Side-chain replacements in an antibody against a KTSC domain protein

The target was a small KTSC domain-containing protein, and the binder was an antibody Fv directed at a surface formed by strands, a helix and nearby loops. None of these antibodies was made or assayed, so all structures and binding effects are predictions.

Target sequence: MAIKSEKIKGKLIINEYDSSNLKYSEYDTTTQELVMEFKKGGKYSYSGVPLKEFTKMRMAESQGSYFSKNISKNYKYKKLS

Starting antibody: VH: QVQLVQSGAEVKKPGSSVKVSCKSSGGIFNRYTISWVRQAPGQGLDWMGGIIIILNAAAYAQKFQGRVTISADIFSNTAYMELNSLTSEDTAVYFCARGNTENYYIPLDVWGQGTTVTVSS VL: QSALTQPPAVSGTPGQRVTISCSGSDSNKGLPNVNWYQQFPGTAPKLLIYSNNKRPSVVPDRFSGSKSGTSASLAISGLQSEDEAEYYCAAGAFLFGYEVFGGGTQLTVL

Backbone model:
Amino acid sequence: MAIKSEKIKGKLIINEYDSSNLKYSEYDTTTQELVMEFKKGGKYSYSGVPLKEFTKMRMAESQGSYFSKNISKNYKYKKLS
Amino acid sequence: QVQLVQSGAEVKKPGSSVKVSCKSSGGIFNRYTISWVRQAPGQGLDWMGGIIIILNAAAYAQKFQGRVTISADIFSNTAYMELNSLTSEDTAVYFCARGNTENYYIPLDVWGQGTTVTVSS
Amino acid sequence: QSALTQPPAVSGTPGQRVTISCSGSDSNKGLPNVNWYQQFPGTAPKLLIYSNNKRPSVVPDRFSGSKSGTSASLAISGLQSEDEAEYYCAAGAFLFGYEVFGGGTQLTVL
Repeated sequence: MAIKSEKIKGKLIINEYDSSNLKYSEYDTTTQELVMEFKKGGKYSYSGVPLKEFTKMRMAESQGSYFSKNISKNYKYKKLS
Repeated sequence: QVQLVQSGAEVKKPGSSVKVSCKSSGGIFNRYTISWVRQAPGQGLDWMGGIIIILNAAAYAQKFQGRVTISADIFSNTAYMELNSLTSEDTAVYFCARGNTENYYIPLDVWGQGTTVTVSS
Repeated sequence: QSALTQPPAVSGTPGQRVTISCSGSDSNKGLPNVNWYQQFPGTAPKLLIYSNNKRPSVVPDRFSGSKSGTSASLAISGLQSEDEAEYYCAAGAFLFGYEVFGGGTQLTVL
């Protein structure tokens, strides 16, 4: 699994994923909000995700596995769509 | 056009530290990542760590975690790598290299000339 | 297992097409995006190919890259004597310039 593309726009890190689970993310380095869009559908906002945590996910062998294990269970979230 | 110029060669004793500089010209430094890659004599390339300049965020290879510090000064367009607790196994050429984030990310597309660090008693 | 495997040496004659392989350690896992670097003795590496098959504008189009599953390949067509160098594949995440480098392949032009 890998990151398909990455863009930095102002304070946002924007990623597309080549993953069975993850499709797209926007991470706001100022608010520490991580918005994650999934391939099966659904878009969720995760609050208070430190940049170091998001960086560990992006450097992981499997971004989907890391996210499921370390982020989705440990941060307050809400469904956006 | 974009150039990375590194500080000069260093000879160090075991147990000491070295700090190598990497000065950028000809581009927008705040839109870079800077990586540090070393090459021991006759050996391959070994990624040590890197920094996202605009975010002031560094990450390190596990092999170097705790011994290396990577930083940047946006006012002087200079990145730094400091390696502590040197041993003879740290004798190598140390390169800095830019990842370009102006559009889509392009990894390590401009390299410094290298800085030779020799660790001997 | 976690390293990228390259042949230690390849050779060719001027005008030939040569390929240099790069393999991941686990046949059940996909290889991440692959980059290729050229290094002449005593100089810094130079980026040849990024994101598997993309070429910087300054790199001649006789250099090309490909990736399939757990392996990647650098191809050099119209081989020239100045192509004699060490070639490294690398894989990793985009940010920080994080790379796991292969062991390198020495290309000799006969």

Numbering is sequential along each chain and follows no antibody scheme. Antibody residues are marked heavy or light, and all others belong to the target. The site included Glu6, Ile8 and Ile13 on the strands and Leu51, Thr55, Arg58 and Met59 on the helix.

At the start, light Leu95 in CDR-L3 spanned both regions, touching Glu6, Ile13 and Arg58. Light Phe94 lay along Ile3 to Glu6, and light Phe96 rested on Thr55. Heavy Leu55 in CDR-H2 covered Ile13 and Thr29, heavy Thr101 in CDR-H3 met Ile8, and heavy Trp47 and light Tyr98 shared Met59. Light Lys29 formed a salt bridge with Glu61. Each step modified the best design so far, called the parent, and only improvements were carried forward.

Step 1, light P32N, was predicted to be neutral. This CDR-L1 proline had grazed Ala2, whereas asparagine hydrogen-bonded to Asp18. An exposed hydrogen bond often only replaces one made with water, which may explain the lack of gain.

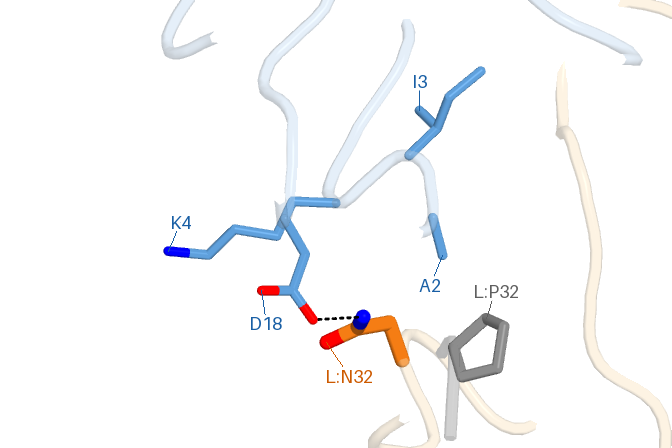
Light P32N near target Ala2 and Asp18, with the old binder laid onto the new pose, the old side chain gray, the new one orange and the target blue. Dashes in these pictures mark polar contacts in a single prediction; some don't hold up in repeat predictions, and the text doesn't count them.

In step 2, heavy G99K greatly increased predicted affinity and gave a new parent. Neither residue at this CDR-H3 position held a steady contact with the target. However, the pose shifted: heavy Leu55 gained Ile8, heavy Tyr104 gained Glu6, and light Ala93 made a backbone hydrogen bond to Arg58. Replacing a flexible glycine may have acted indirectly, by changing the loop's preferred shape.

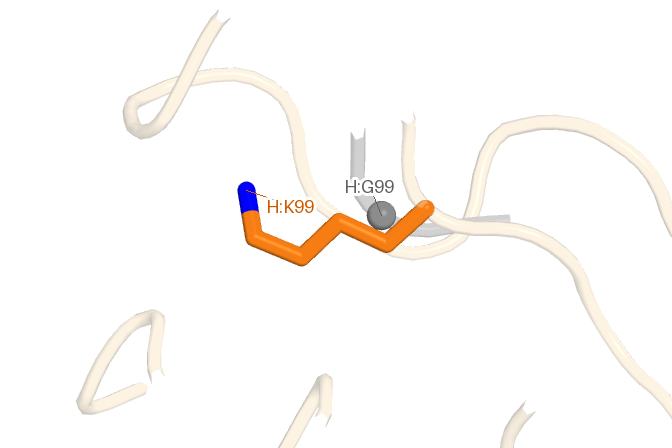
Heavy G99K, with no target residue close enough to draw.

Step 3 combined heavy A59Q with light F96Y and was far inferior by the score. Both original residues had rested against Thr55, and the variant could not be placed reliably. Larger, more polar groups may have crowded the helix, although neither replacement was tested alone.

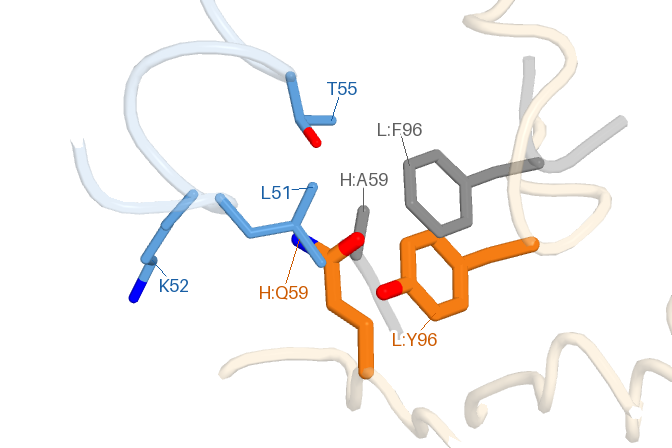
Light F96Y and heavy A59Q beside target Leu51, Lys52 and Thr55.

Step 4, heavy A57L and T101F with light L95I, was predicted to be strongly deleterious. Heavy Ala57 had skimmed Leu51, heavy Thr101 had met Ile8, and light Leu95 had bridged strands and helix. No dependable model emerged to show whether added bulk or altered branching was responsible.

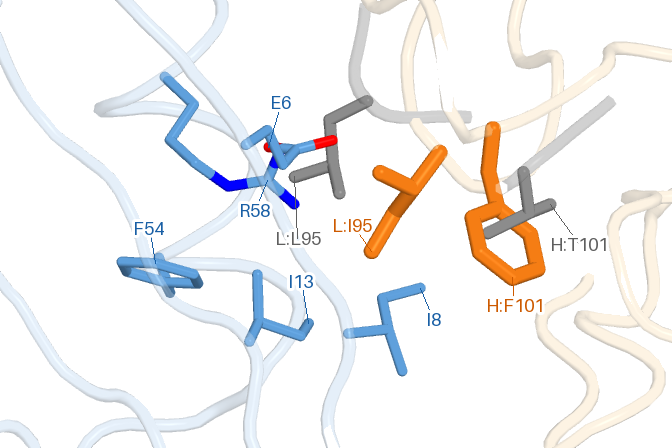
Light L95I and heavy T101F among target Glu6, Ile8, Ile13 and Arg58.

With heavy I52V, I54Q and Y104N in step 5, predicted affinity decreased sharply. The first two positions stayed in marginal contact around Ile8. Heavy Asn104 exchanged the tyrosine's packing against Ser5 and Glu6 for a hydrogen bond to the Glu6 backbone, and several light-chain contacts rearranged. All three replacements removed nonpolar surface, a plausible shared cost.

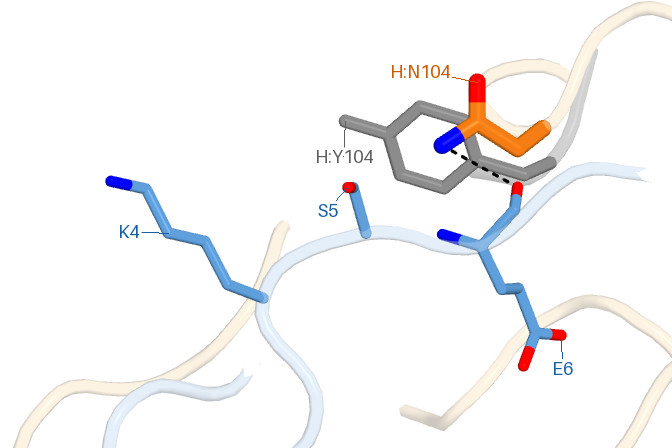
Heavy Y104N beside target Lys4, Ser5 and Glu6.

Step 6 tested light L95I alone, and the variant was predicted to bind more weakly. Isoleucine kept Glu6 and Ile13 and added Ile8 and a backbone hydrogen bond to Glu6. It no longer reached Arg58, which also lost its bond to light Ala93. Branching nearer the backbone apparently fitted less well, despite the added contacts.

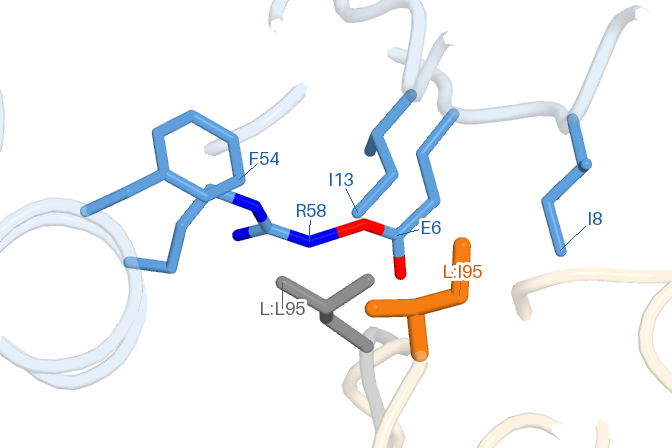
Light L95I among target Glu6, Ile8, Ile13 and Arg58.

Step 7, heavy I54K and N56I with light Y98N, was superior by the score and became the parent. Heavy Lys54 brushed Gly10 and Lys11, heavy Ile56 made a faint new contact with Leu51, and light Asn98 retained the tyrosine's contact with Met59. The pose moved, bringing heavy Ala57 onto Leu51 and heavy Ala59 onto Met59, while heavy Tyr104 lost its packing against the strand. Closer seating on the helix may have helped, but no single replacement could be credited.

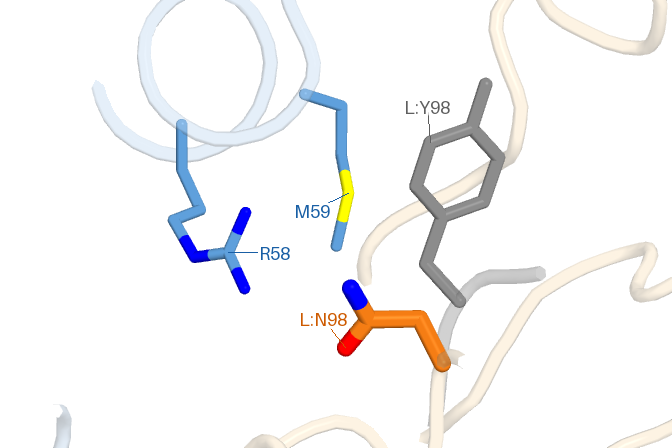
Light Y98N beside target Arg58 and Met59.

In step 8, heavy A58G and Y104F with light L95Y greatly decreased predicted affinity. In the parent, heavy Ala58 made a backbone hydrogen bond to Thr55, and heavy Tyr104 only grazed Glu6. Light Leu95 now lay against Glu6, Ile8 and Ile13, with a backbone hydrogen bond to Glu6. The variant had no reliable pose, perhaps because tyrosine was too large there or glycine loosened CDR-H2.

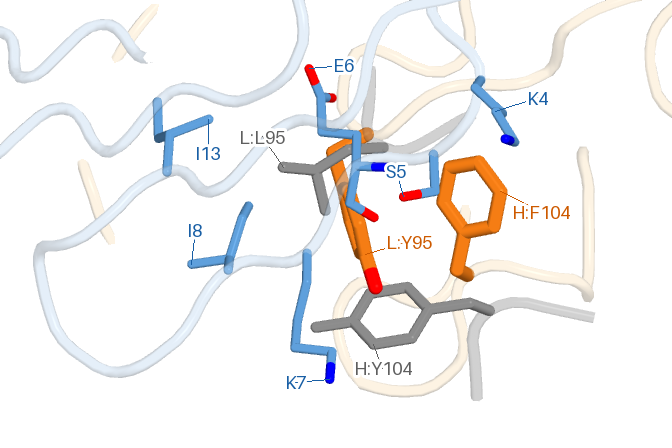
Light L95Y and heavy Y104F near target Glu6, Ile8 and Ile13.

Step 9, light K29Y, was far inferior by the score. In this parent the lysine only skimmed Met1 and Asp18, yet tyrosine left the binding mode uncertain. Such slight contacts did not explain so large a loss.

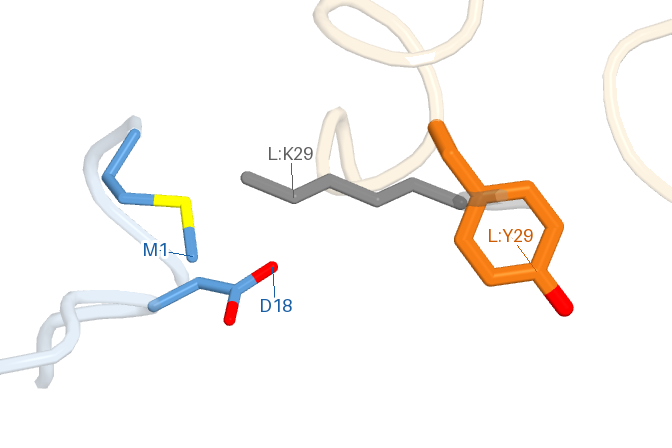
Light K29Y near target Met1 and Asp18.

Light L95P, in step 10, was predicted to be strongly deleterious, and no convincing complex was found. Proline restricts the backbone and lacks leucine's reach, so it probably disturbed both the bond to Glu6 and the packing against Ile8 and Ile13.

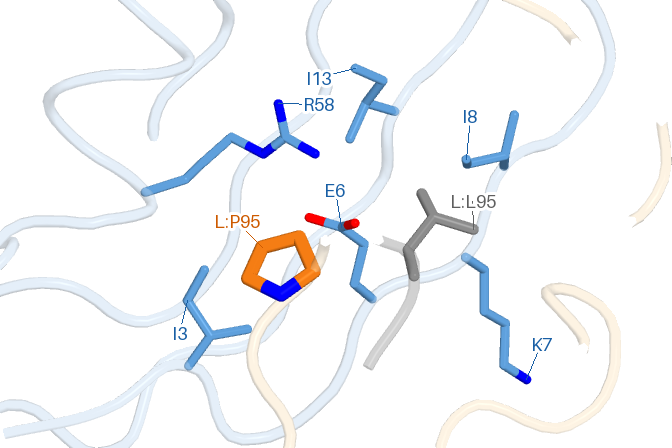
Light L95P among target Glu6, Lys7, Ile8 and Ile13.

Step 11 paired heavy L55I with light F94I, and the variant was predicted to bind much more weakly. Heavy Leu55 had covered Ile8, Lys11 and Ile13, and light Phe94 had lain against Met1 and Ile3. Both positions remained hydrophobic, yet no trustworthy pose resulted, suggesting that shape mattered at one or both.

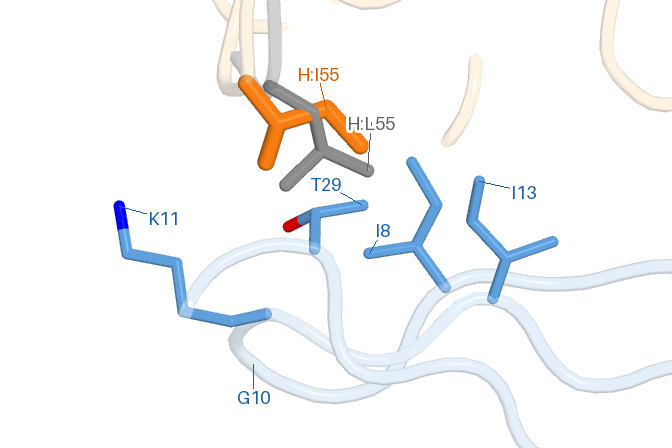
Heavy L55I laid onto the parent's pose, near target Ile8, Lys11 and Ile13.

In step 12, light L95K decreased predicted affinity steeply and left the pose unresolved. Keeping leucine's place would have brought a charge against Ile8 and Ile13, a cost that nearby Glu6 presumably could not repay.

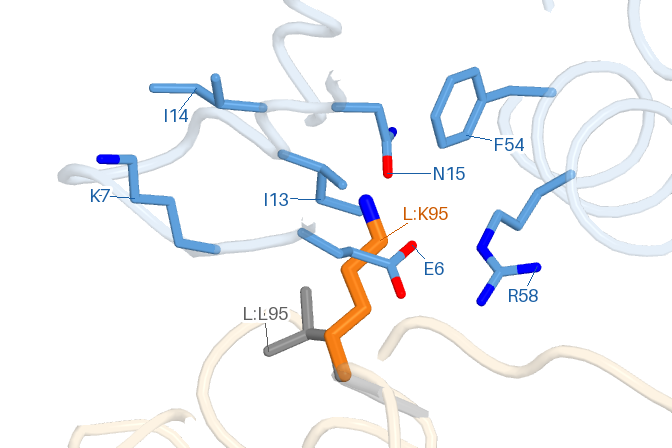
Light L95K laid onto the parent's pose, near target Glu6, Ile13 and Arg58.

Step 13, light A93M and F94G, was predicted to be beneficial and supplied the next parent. Neither alanine nor methionine at light position 93 had a lasting target contact. Glycine gave up the ring's packing against Met1 and Ile3 and only brushed Glu6 and Arg58. The contacts did not explain the gain, though a more flexible loop may have seated light Leu95 and Phe96 better.

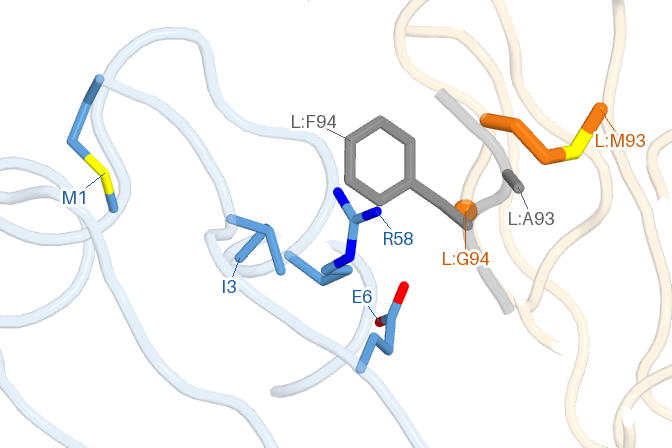
Light F94G and A93M near target Met1, Ile3, Glu6 and Arg58.

Step 14, heavy K54T and L55K with light L95H, was far inferior by the score. Heavy Lys54 had been peripheral, but both leucines had pressed against Ile8. Placing polar side chains over this nonpolar patch may explain why the variant found no secure placement.

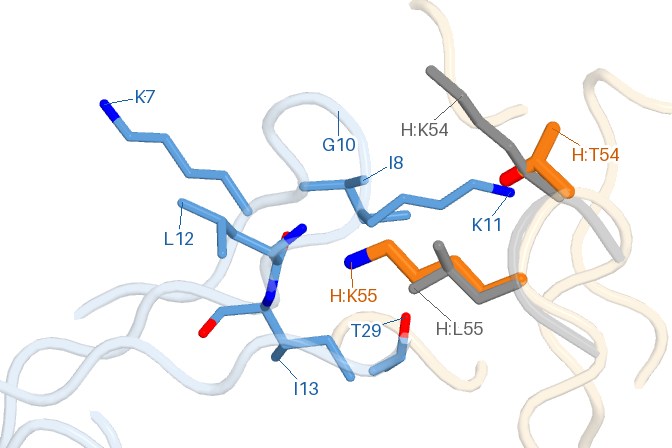
Heavy L55K and K54T laid onto the parent's pose, near target Ile8, Gly10, Lys11 and Ile13.

Step 15 repeated light P32N, and predicted affinity was essentially unchanged. This time neither proline nor asparagine engaged the target, and the parent was retained.

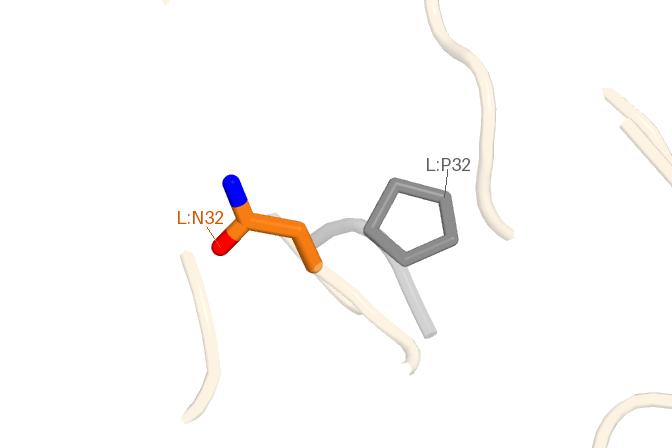
Light P32N, with no target residue within drawing distance.

Heavy A59M with light F96T, step 16, was predicted to be highly deleterious. Heavy Ala59 had fitted against Thr55 and Met59, and light Phe96 had covered both as well as Arg58. The variant could not be modelled with confidence, and either crowding by methionine or loss of the ring could have been the cause.

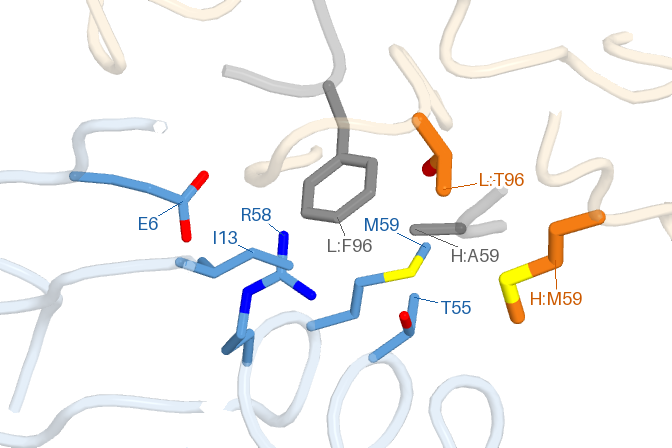
Light F96T and heavy A59M beside target Thr55, Arg58 and Met59.

In step 17, light G94R and L95I gave a variant predicted to bind far more weakly. Arginine replaced glycine's faint contacts with a hydrogen bond to the Arg58 backbone, and isoleucine kept leucine's contacts with Glu6, Lys7 and Ile8. These contacts did not account for the loss, although isoleucine had already been unfavorable in an earlier parent.

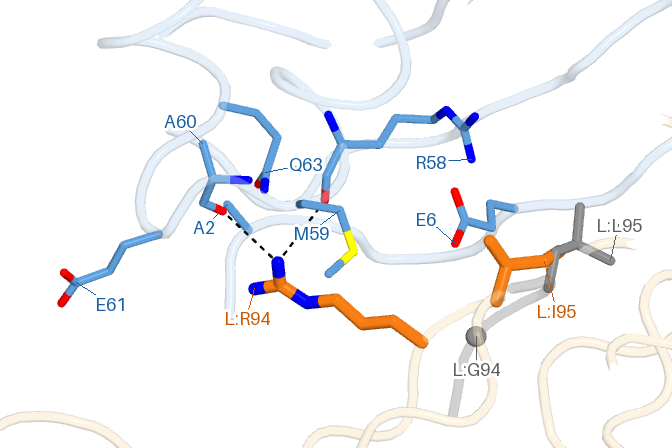
Light L95I and G94R near target Glu6, Arg58 and Glu61.

Step 18, heavy A57W, was far inferior by the score. Alanine had touched only Leu51, whereas tryptophan also reached Ile13, Phe54 and Thr55, hydrogen-bonding to the threonine. Heavy Tyr104 gained contacts too, but heavy Ala59 and light Phe96 lost Thr55, and heavy Thr101 lost Ile8. The large ring seemed to make its contacts by displacing more useful ones.

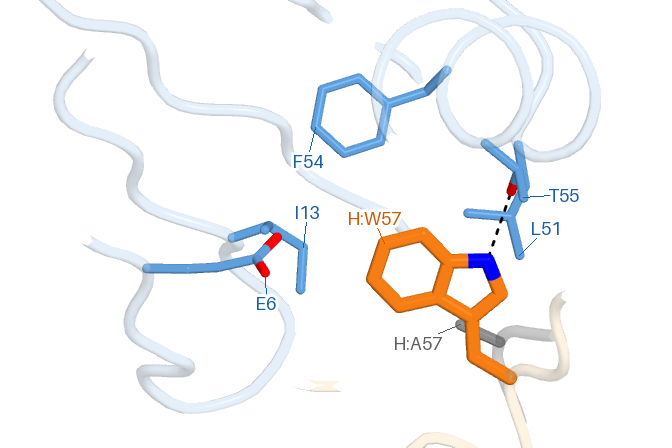
Heavy A57W among target Ile13, Leu51, Phe54 and Thr55.

The best design came from step 13 and was predicted to bind far more tightly than the start. It carried heavy I54K, N56I and G99K and light A93M, F94G and Y98N.

Final antibody: VH: QVQLVQSGAEVKKPGSSVKVSCKSSGGIFNRYTISWVRQAPGQGLDWMGGIIIKLIAAAYAQKFQGRVTISADIFSNTAYMELNSLTSEDTAVYFCARKNTENYYIPLDVWGQGTTVTVSS VL: QSALTQPPAVSGTPGQRVTISCSGSDSNKGLPNVNWYQQFPGTAPKLLIYSNNKRPSVVPDRFSGSKSGTSASLAISGLQSEDEAEYYCAAGMGLFGNEVFGGGTQLTVL

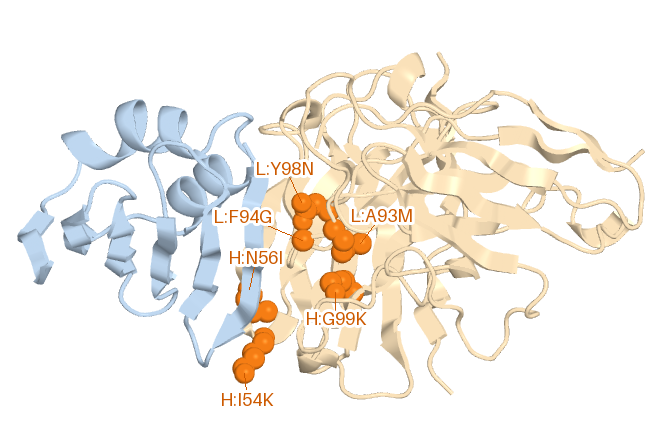
The final complex, with the target pale blue, the antibody pale orange and the side chains that differ from the start as orange spheres.

Overall, the predictions favored closely fitted, largely nonpolar coverage of two patches. On the strands, light Leu95 and heavy Ile52, Leu55 and Thr101 surrounded Ile8, with light Leu95 adding a backbone hydrogen bond to Glu6. The clearest preference was for leucine at light position 95, where isoleucine, proline and lysine each lowered predicted affinity. On the helix, the favored arrangement placed aromatic light Phe96 over Thr55, Arg58 and Met59, heavy Trp47 and light Asn98 against Met59, and small side chains at heavy positions 57 and 59. Away from direct contact, the predictions preferred lysine to glycine at heavy position 99 and to tyrosine at light position 29.

They argued against a bulky ring at heavy position 57 and, on the weaker evidence of combined replacements, against enlarging heavy Ala59 or altering heavy Leu55 or light Phe96. Extra contacts were a poor guide to predicted affinity when they came at the expense of the existing fit.